# Fitting a minibinder to adenylyl-sulfate kinase

The surface we are looking at belongs to bacterial adenylyl-sulfate kinase. It is built mostly from loops, with hydrophobic side chains and accessible backbone set among charged residues. A minibinder of 70 residues covers it, its second helix lying across the middle and its first and third helices on the flanks.

Here is the target: MPDGFTLWFTGLSGAGKTTIAEIVGPELERRGHLVEYLDGDVVRTHLSKGLGFSKEDRDTNIERIGWVASRLTRHGAAVLVSAISPYEETRQKARELVEENGDFVEAFVATSVEECARRDVKGLYEKAFSGEIKEFTGVSDPYEEPSDPELRLDTEEQAPEESAQIVVGKLEELGLVRSEVPA

And here is the starting binder: MTFEELAELAKEHADDNDTFYMLLRNIAEKLAEETGRDFEEAYKAVLAIYHEYSPDEAADKLREYFGVDQ

Predicted complex (target, then binder):
């Protein structure tokens, strides 16, 4: 049974985390990995009960995700996390939990707040800049960029498929993912 | 912004937990202001409603609970 790992996408709202994960996941499945997605709907439905949006609650949410990821990693899954996860210390706690059981790969989707705002057809960032929406990560609340991620994905003007290929390539380099199997 | 507009944004960003819960906090602030209720009690009610009901139902349940016309 292959060793499990967690691929953790961090970055601003609208940076492309889920889009990239949705390309990477099926590719890992095609290569024979058991993929588990820990993203917003799953997390909200099963893990976030009782939490609000204080810093303490956001930290607790990330720690719960990290704990579940660590259990899945122990059992050989390729776990894909997509979460803003704005605080370095909290991402480090999740990393430590996972690393007790397998490998942790931090993928920073480095789309700037300016580019996220440019992409934002629904006007979420505009309302955050005006103050109509408060406590918005990367605008009125902090986002702490990872200091030493395994991957930095500079997605500005880069197709999501290219970013996904970079991710899979890194996982191959680290020995975590089977190389493509020829006929 | 109305709480209904915020609720639509929350629906659209439901796949992003931080954004979703940030918007729920903003909904609670708006409803507390409009109804004169204590923020923490409004926030608890908003969280409970979104936990119990689908995003499609939530705006109606908020309107009913808070006694607002919109």
């Amino acid at each position: 049974m292959p060793d499990g790992f967690t691929l953790w996408f961090t970055g601003l709202s609208g940076a492309g985390k889920t889009t990239i994960a949705e390309i990477v996941g099926p590719e890992l499945e095609r290569r024979g990995h058991l993929v588990e997605y820990l993203d917003g709907d799953v997390v909200r439905t099963h893990l976030s009960k009782g939490l609000g949006f204080s810093k303490e609650d956001r930290d607790t949410n990330i720690e719960r995700i990290g704990w579940v990821a660590s259990r899945l990693t122990r059992h050989g899954a390729a776990v894909l996390v997509s979460a803003i996860s704005p605080y370095e210390e909290t991402r480090q706690k999740a990393r430590e939990l996972v690393e007790e059981n397998g490998d942790f790969v931090e993928a920073f989707v480095a789309t700037s707040v300016e580019e996220c705002a440019r992409r934002d057809v629904k006007g979420l960032y505009e309302k955050a800049f005006s103050g109509e929406i408060k406590e918005f990560t990367g605008v009125s609340d902090p986002y702490e960029e990872p200091s030493d991620p395994e991957l930095r994905l500079d997605t500005e003007e880069q197709a999501p498929e290219e970013s996904a290929q970079i991710v899979v390539g890194k996982l191959e380099e680290l020995g975590l993912v089977r190389s493509e199997v020829p006929a | 912004m109305t709480f209904e507009e915020l609720a639509e944004l929350a629906k659209e960003h439901a796949d992003d937990n931080d954004t979703f819960y940030m918007l729920l906090r903003n909904i609670a602030e708006k409803l507390a202001e409009e109804t004169g209720r204590d923020f923490e009690e409004a926030y608890k009610a908003v969280l409970a409603i979104y936990h119990e009901y689908s995003p499609d139902e939530a705006a109606d349940k908020l309107r009913e609970y808070f006694g607002v016309d919109q």

Every structure and outcome here reflects a computed picture of the interface, with nothing measured at the bench. Each trial makes one or two swaps in the baseline, our best binder so far.

## The central helix and its flanks

We begin with M22E, on the second helix, and predicted binding stays about level. The binder's Met22 rests against the target's Phe53, Ile133 and Phe136. Glutamate keeps Phe136, forms a salt bridge with Arg58 and hydrogen-bonds to Thr137, but sits near the target's negative Asp141. The polar gains may simply offset the repulsion and lost packing, and methionine stays.

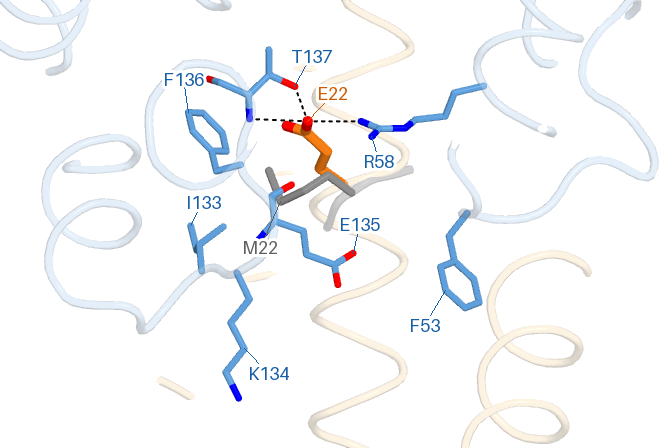
M22E beside target Phe53, Arg58, Phe136 and Thr137, with the old side chain gray, the new one orange and target residues blue. These views use one predicted model apiece and draw its polar contacts as dashes; the text follows the consensus of the predictions, so the two can differ.

Next come N26V and H51G, and the result is expected to be a weaker binder. In the baseline, Asn26 hydrogen-bonds to the backbone of target Lys134, while His51, on the third helix, leans on target Lys49. Valine cannot make that bond, and glycine has no side chain to pack. The variant cannot be placed reliably, however, so we cannot apportion blame.

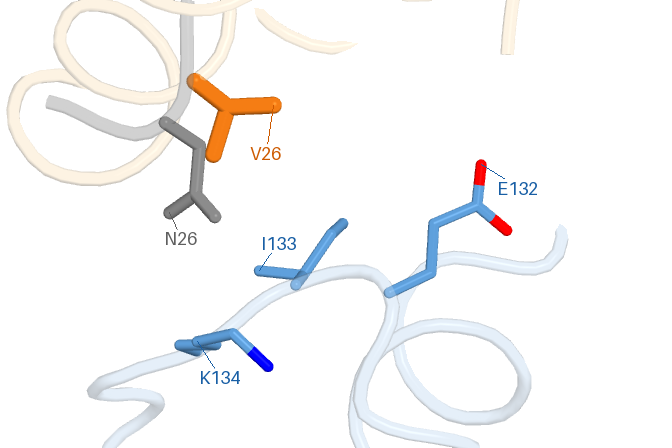
N26V near target Glu132, Ile133 and Lys134.

Pairing L9I with H51D makes no real difference to predicted binding. Position 9, on the first helix, only grazes the target either way, and aspartate loosens the contact with target Lys49. That suggests the histidine's packing contributes little.

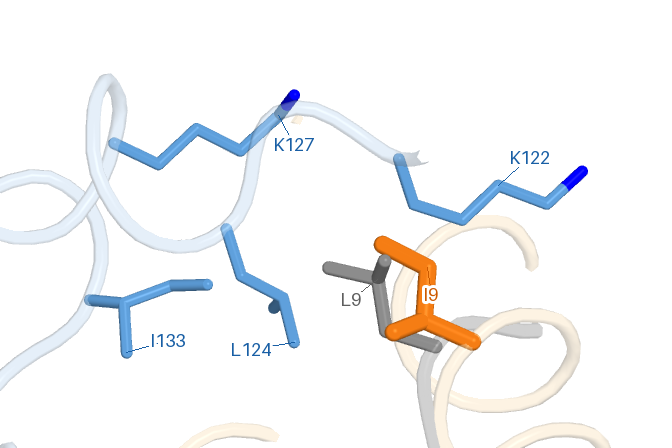
L9I near target Lys122, Leu124, Lys127 and Ile133.

D15E, in the loop before the second helix, is expected to bind much as the baseline does. This position bonds to target Gly40 backbone to backbone, so a longer side chain can leave the link intact.

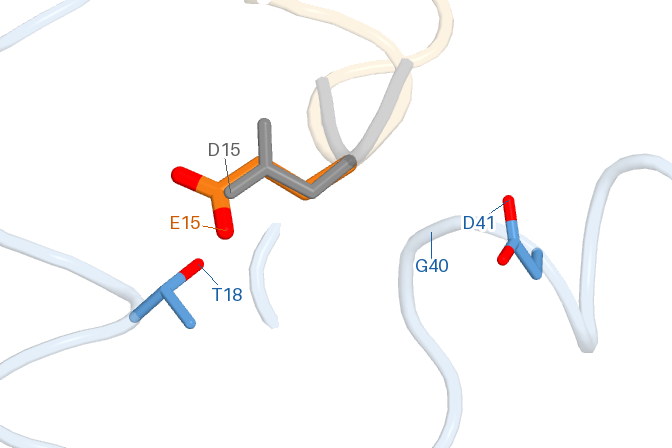
D15E near target Thr18, Gly40 and Asp41.

With M1Q and M22H together, we expect a weaker binder. Both methionines touch target Ile133, and Met1, at the binder's tip, also reaches Lys127 and Glu132. No dependable arrangement emerges for the variant. Losing two flexible hydrophobic side chains is a plausible cause, though their effects cannot be separated.

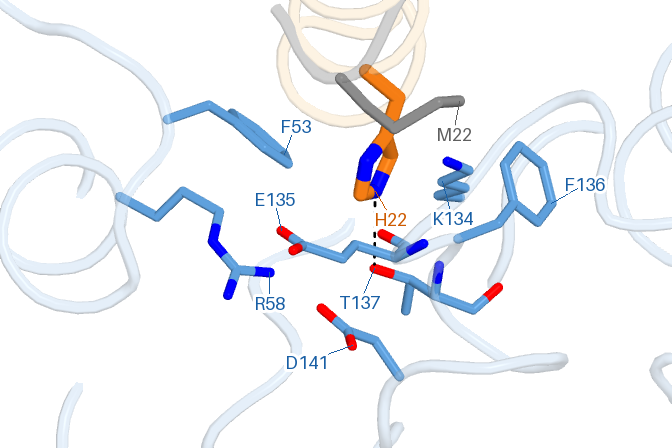
M22H near target Phe53, Arg58, Phe136 and Asp141.

## The first and third helices

Now take Y43D, on the third helix. It is expected to be a stronger binder, and it becomes the baseline. The binder's Tyr43 lies against target Gly52 and bonds to the backbone of Phe53, whereas aspartate makes no lasting contact at this stage. The contacts do not explain the gain.

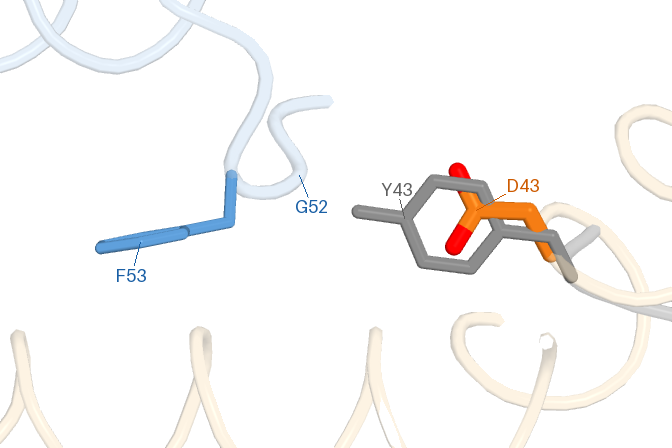
Y43D beside target Gly52 and Phe53.

On this baseline, L9I with A14G leaves the prediction essentially unchanged. Isoleucine now settles against target Leu124 and Lys127, and glycine preserves the backbone hydrogen bond to target Arg44. Extra packing, we see, need not bring a net benefit.

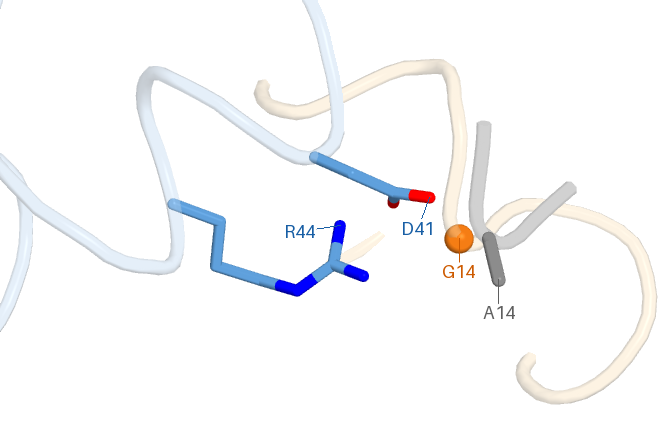
A14G beside target Asp41 and Arg44.

L6K, on the first helix, is expected to bind about equally well. Leucine only brushes target Ile133, while lysine reaches the backbone of Glu132. Meanwhile the binder's Asp16 loses its hydrogen bond to target Ser13, perhaps evening things out.

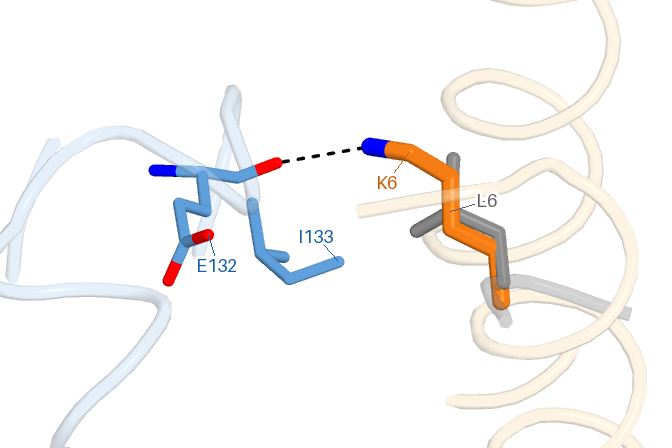
L6K beside target Glu132 and Ile133.

Combining M1D with L47V gives another predicted tie. Aspartate gives up the contacts of the binder's Met1, but binder Glu5 and Leu9 engage target Lys127, possibly compensating. On the third helix, position 47 shifts from target Gly52 to Phe53. The baseline still carries Y43D alone.

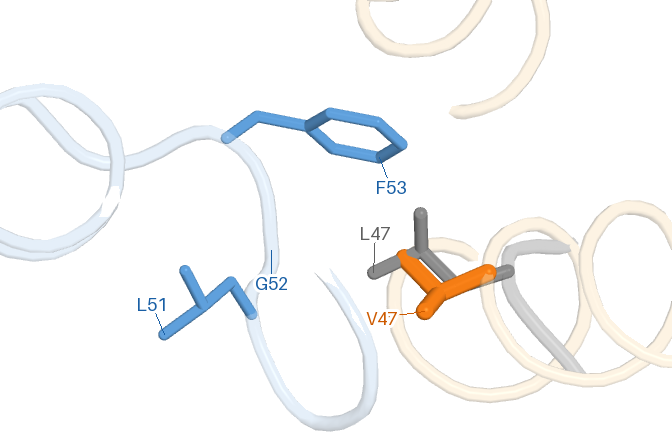
L47V near target Leu51, Gly52 and Phe53.

Then we have L47A with H51Y, which is expected to be a much stronger binder. Both swaps go forward. Where histidine only rests on target Lys49, tyrosine lies against Ser48 and Lys49 and hydrogen-bonds to the target backbone at Ser48 and Leu51. Alanine meets target Phe53 instead of Gly52, and binder Tyr21 gains a bond to target Ser48.

A ring tipped with a hydroxyl suits a loop with exposed backbone, and the smaller alanine may let the helix settle closer. Since the swaps arrive together, the credit belongs to the pair.

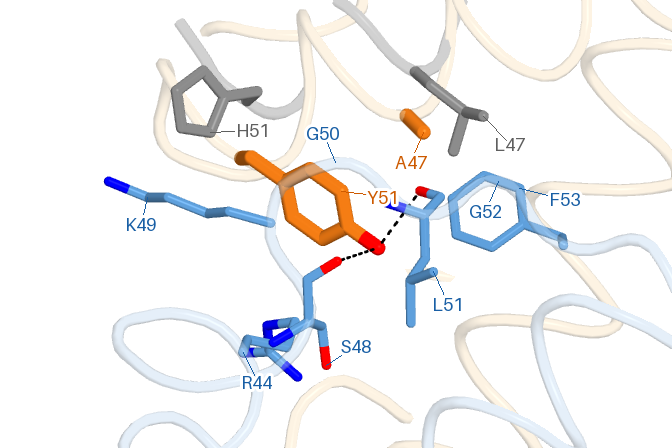
H51Y and L47A along target Ser48, Lys49, Leu51, Gly52 and Phe53.

## Around the target's Ile133 and Glu135

Back on the second helix, N26H is expected to weaken binding. Like asparagine, histidine touches target Ile133 and Lys134 and bonds to the latter's backbone. But binder Glu29 loses its salt bridge to Lys134, and Met22 loses touch with target Thr137. The bulkier ring may be unsettling its neighbors.

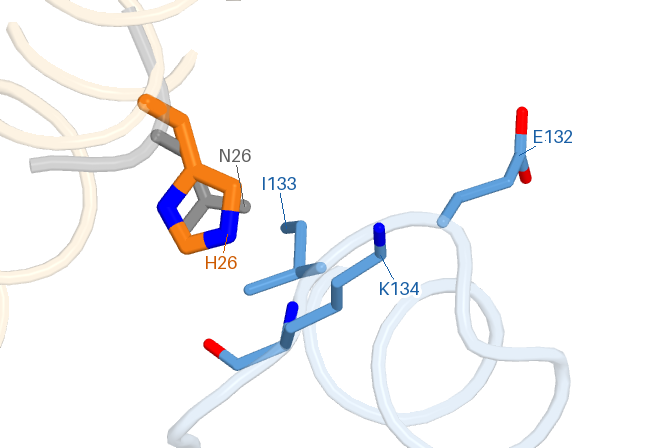
N26H beside target Glu132, Ile133 and Lys134.

Introduce L6Y and L23Y, and we expect a far weaker binder. Tyr6 gains a bond to the backbone of target Glu132, and Tyr23 retains leucine's partners, target Leu124 and Ile133. Elsewhere, binder Asp18 and Met22 part from target Ala83 and Thr137, respectively. Added bulk may shift the central helix, though either tyrosine could be responsible.

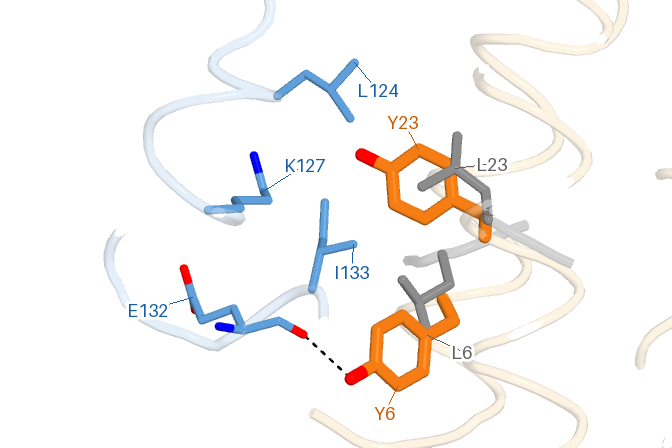
L23Y and L6Y near target Leu124, Lys127, Glu132 and Ile133.

R25D reverses a charge on the second helix, and predicted binding falls sharply. The binder's Arg25 stretches along target Phe53 and Ser54 and forms a salt bridge with Glu135. Aspartate finds another partner in target Arg58, but loses Ser54 and puts negative charge beside Glu135. Apparently the new bridge cannot replace arginine's reach and charge.

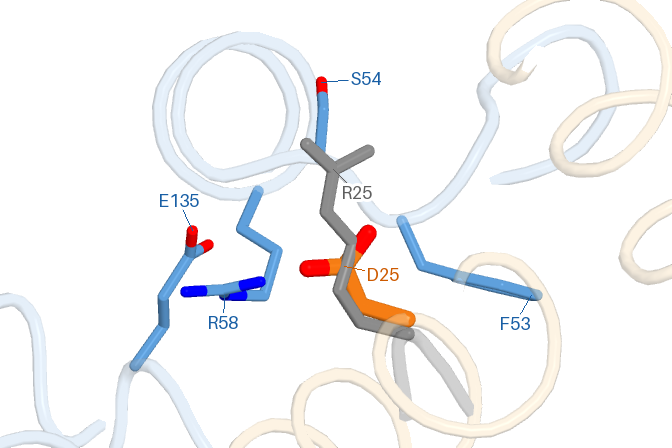
R25D among target Phe53, Ser54, Arg58 and Glu135.

R25E with A47P is also expected to be a much weaker binder. Both new residues still touch target Phe53, but glutamate faces the target's acidic Glu135 and Asp141. Repulsion would fit both acidic swaps at position 25, although proline may also distort the third helix.

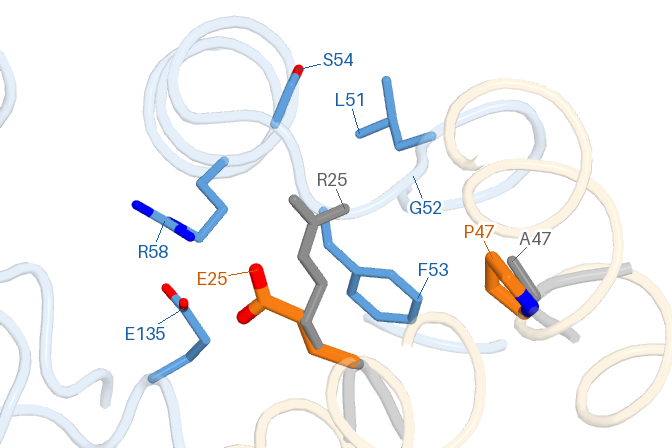
R25E and A47P near target Gly52, Phe53, Arg58 and Glu135.

## The target's Ser48 and Lys122 loops

For L24F with Y51M, the expectation is a far weaker binder. Position 24 touches target Phe53 before and after. Methionine, lacking tyrosine's hydroxyl, loses the bonds to target Ser48 and Leu51 and rests on Arg44 instead. Binder Ala14 and Asn17 also lose hydrogen bonds. This supports a role for Tyr51, without clearing the larger phenylalanine.

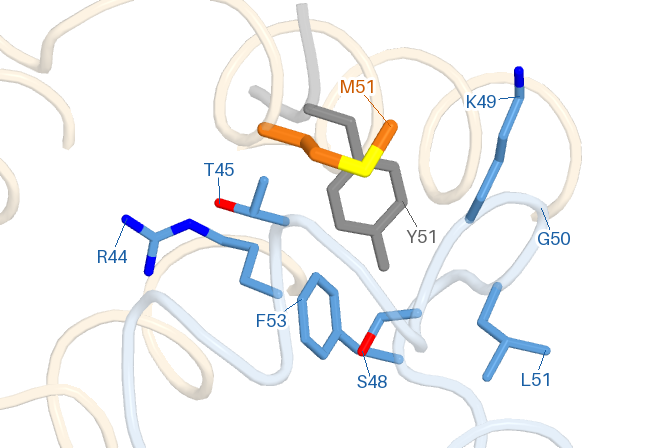
Y51M near target Arg44, Ser48, Lys49 and Leu51.

E12D, on the first helix, leaves expected binding about where it is. Glutamate lies against target Lys122, and the shorter aspartate forms a salt bridge with it. At the rim, competition from water may make that bridge worth little. The baseline stands.

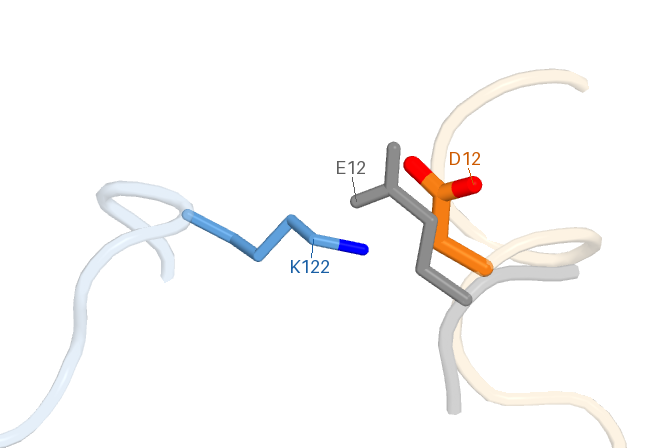
E12D beside target Lys122.

## The interface as a whole

Our best design carries Y43D, L47A and H51Y. It has a confidently modelled interface and is expected to be a much stronger binder than the starting design.

Its sequence is: MTFEELAELAKEHADDNDTFYMLLRNIAEKLAEETGRDFEEADKAVAAIYYEYSPDEAADKLREYFGVDQ

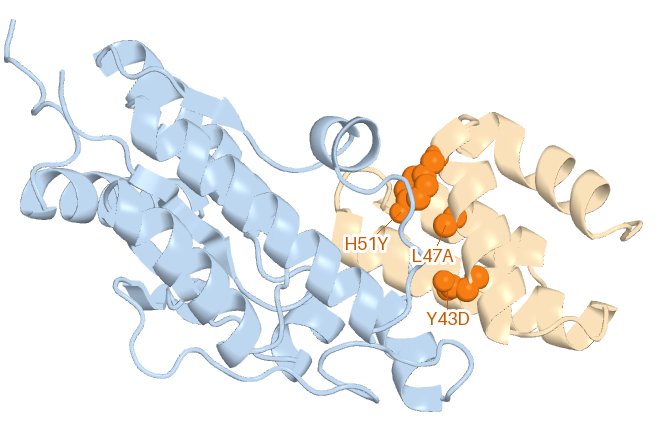
The final complex, with the target pale blue, the binder pale orange and the side chains from Y43D, L47A and H51Y as orange spheres.

So what does this target want? Along the binder's central helix, the predictions favor a long, positive Arg25 facing target Glu135, and a compact, polar Asn26 at the backbone of target Lys134, with Glu29 pairing with that lysine. Around them, binder Tyr21, Met22, Leu23 and Leu24 cover the target's hydrophobic side chains, although glutamate is tolerated at position 22.

On the third helix, they favor small Ala47 against target Phe53, together with Tyr51 bonding to the target's loop backbone. They also prefer aspartate to tyrosine at position 43. In the final design, that aspartate reaches the backbone of target Phe53, though its benefit appears before that contact does.

The predictions argue against acids at position 25, histidine at 26 and, less certainly because those swaps come in pairs, aromatic bulk at 6, 23 or 24 and proline at 47. Extra contacts from the first helix bring no clear predicted gain, so judge each swap by what happens across the whole interface.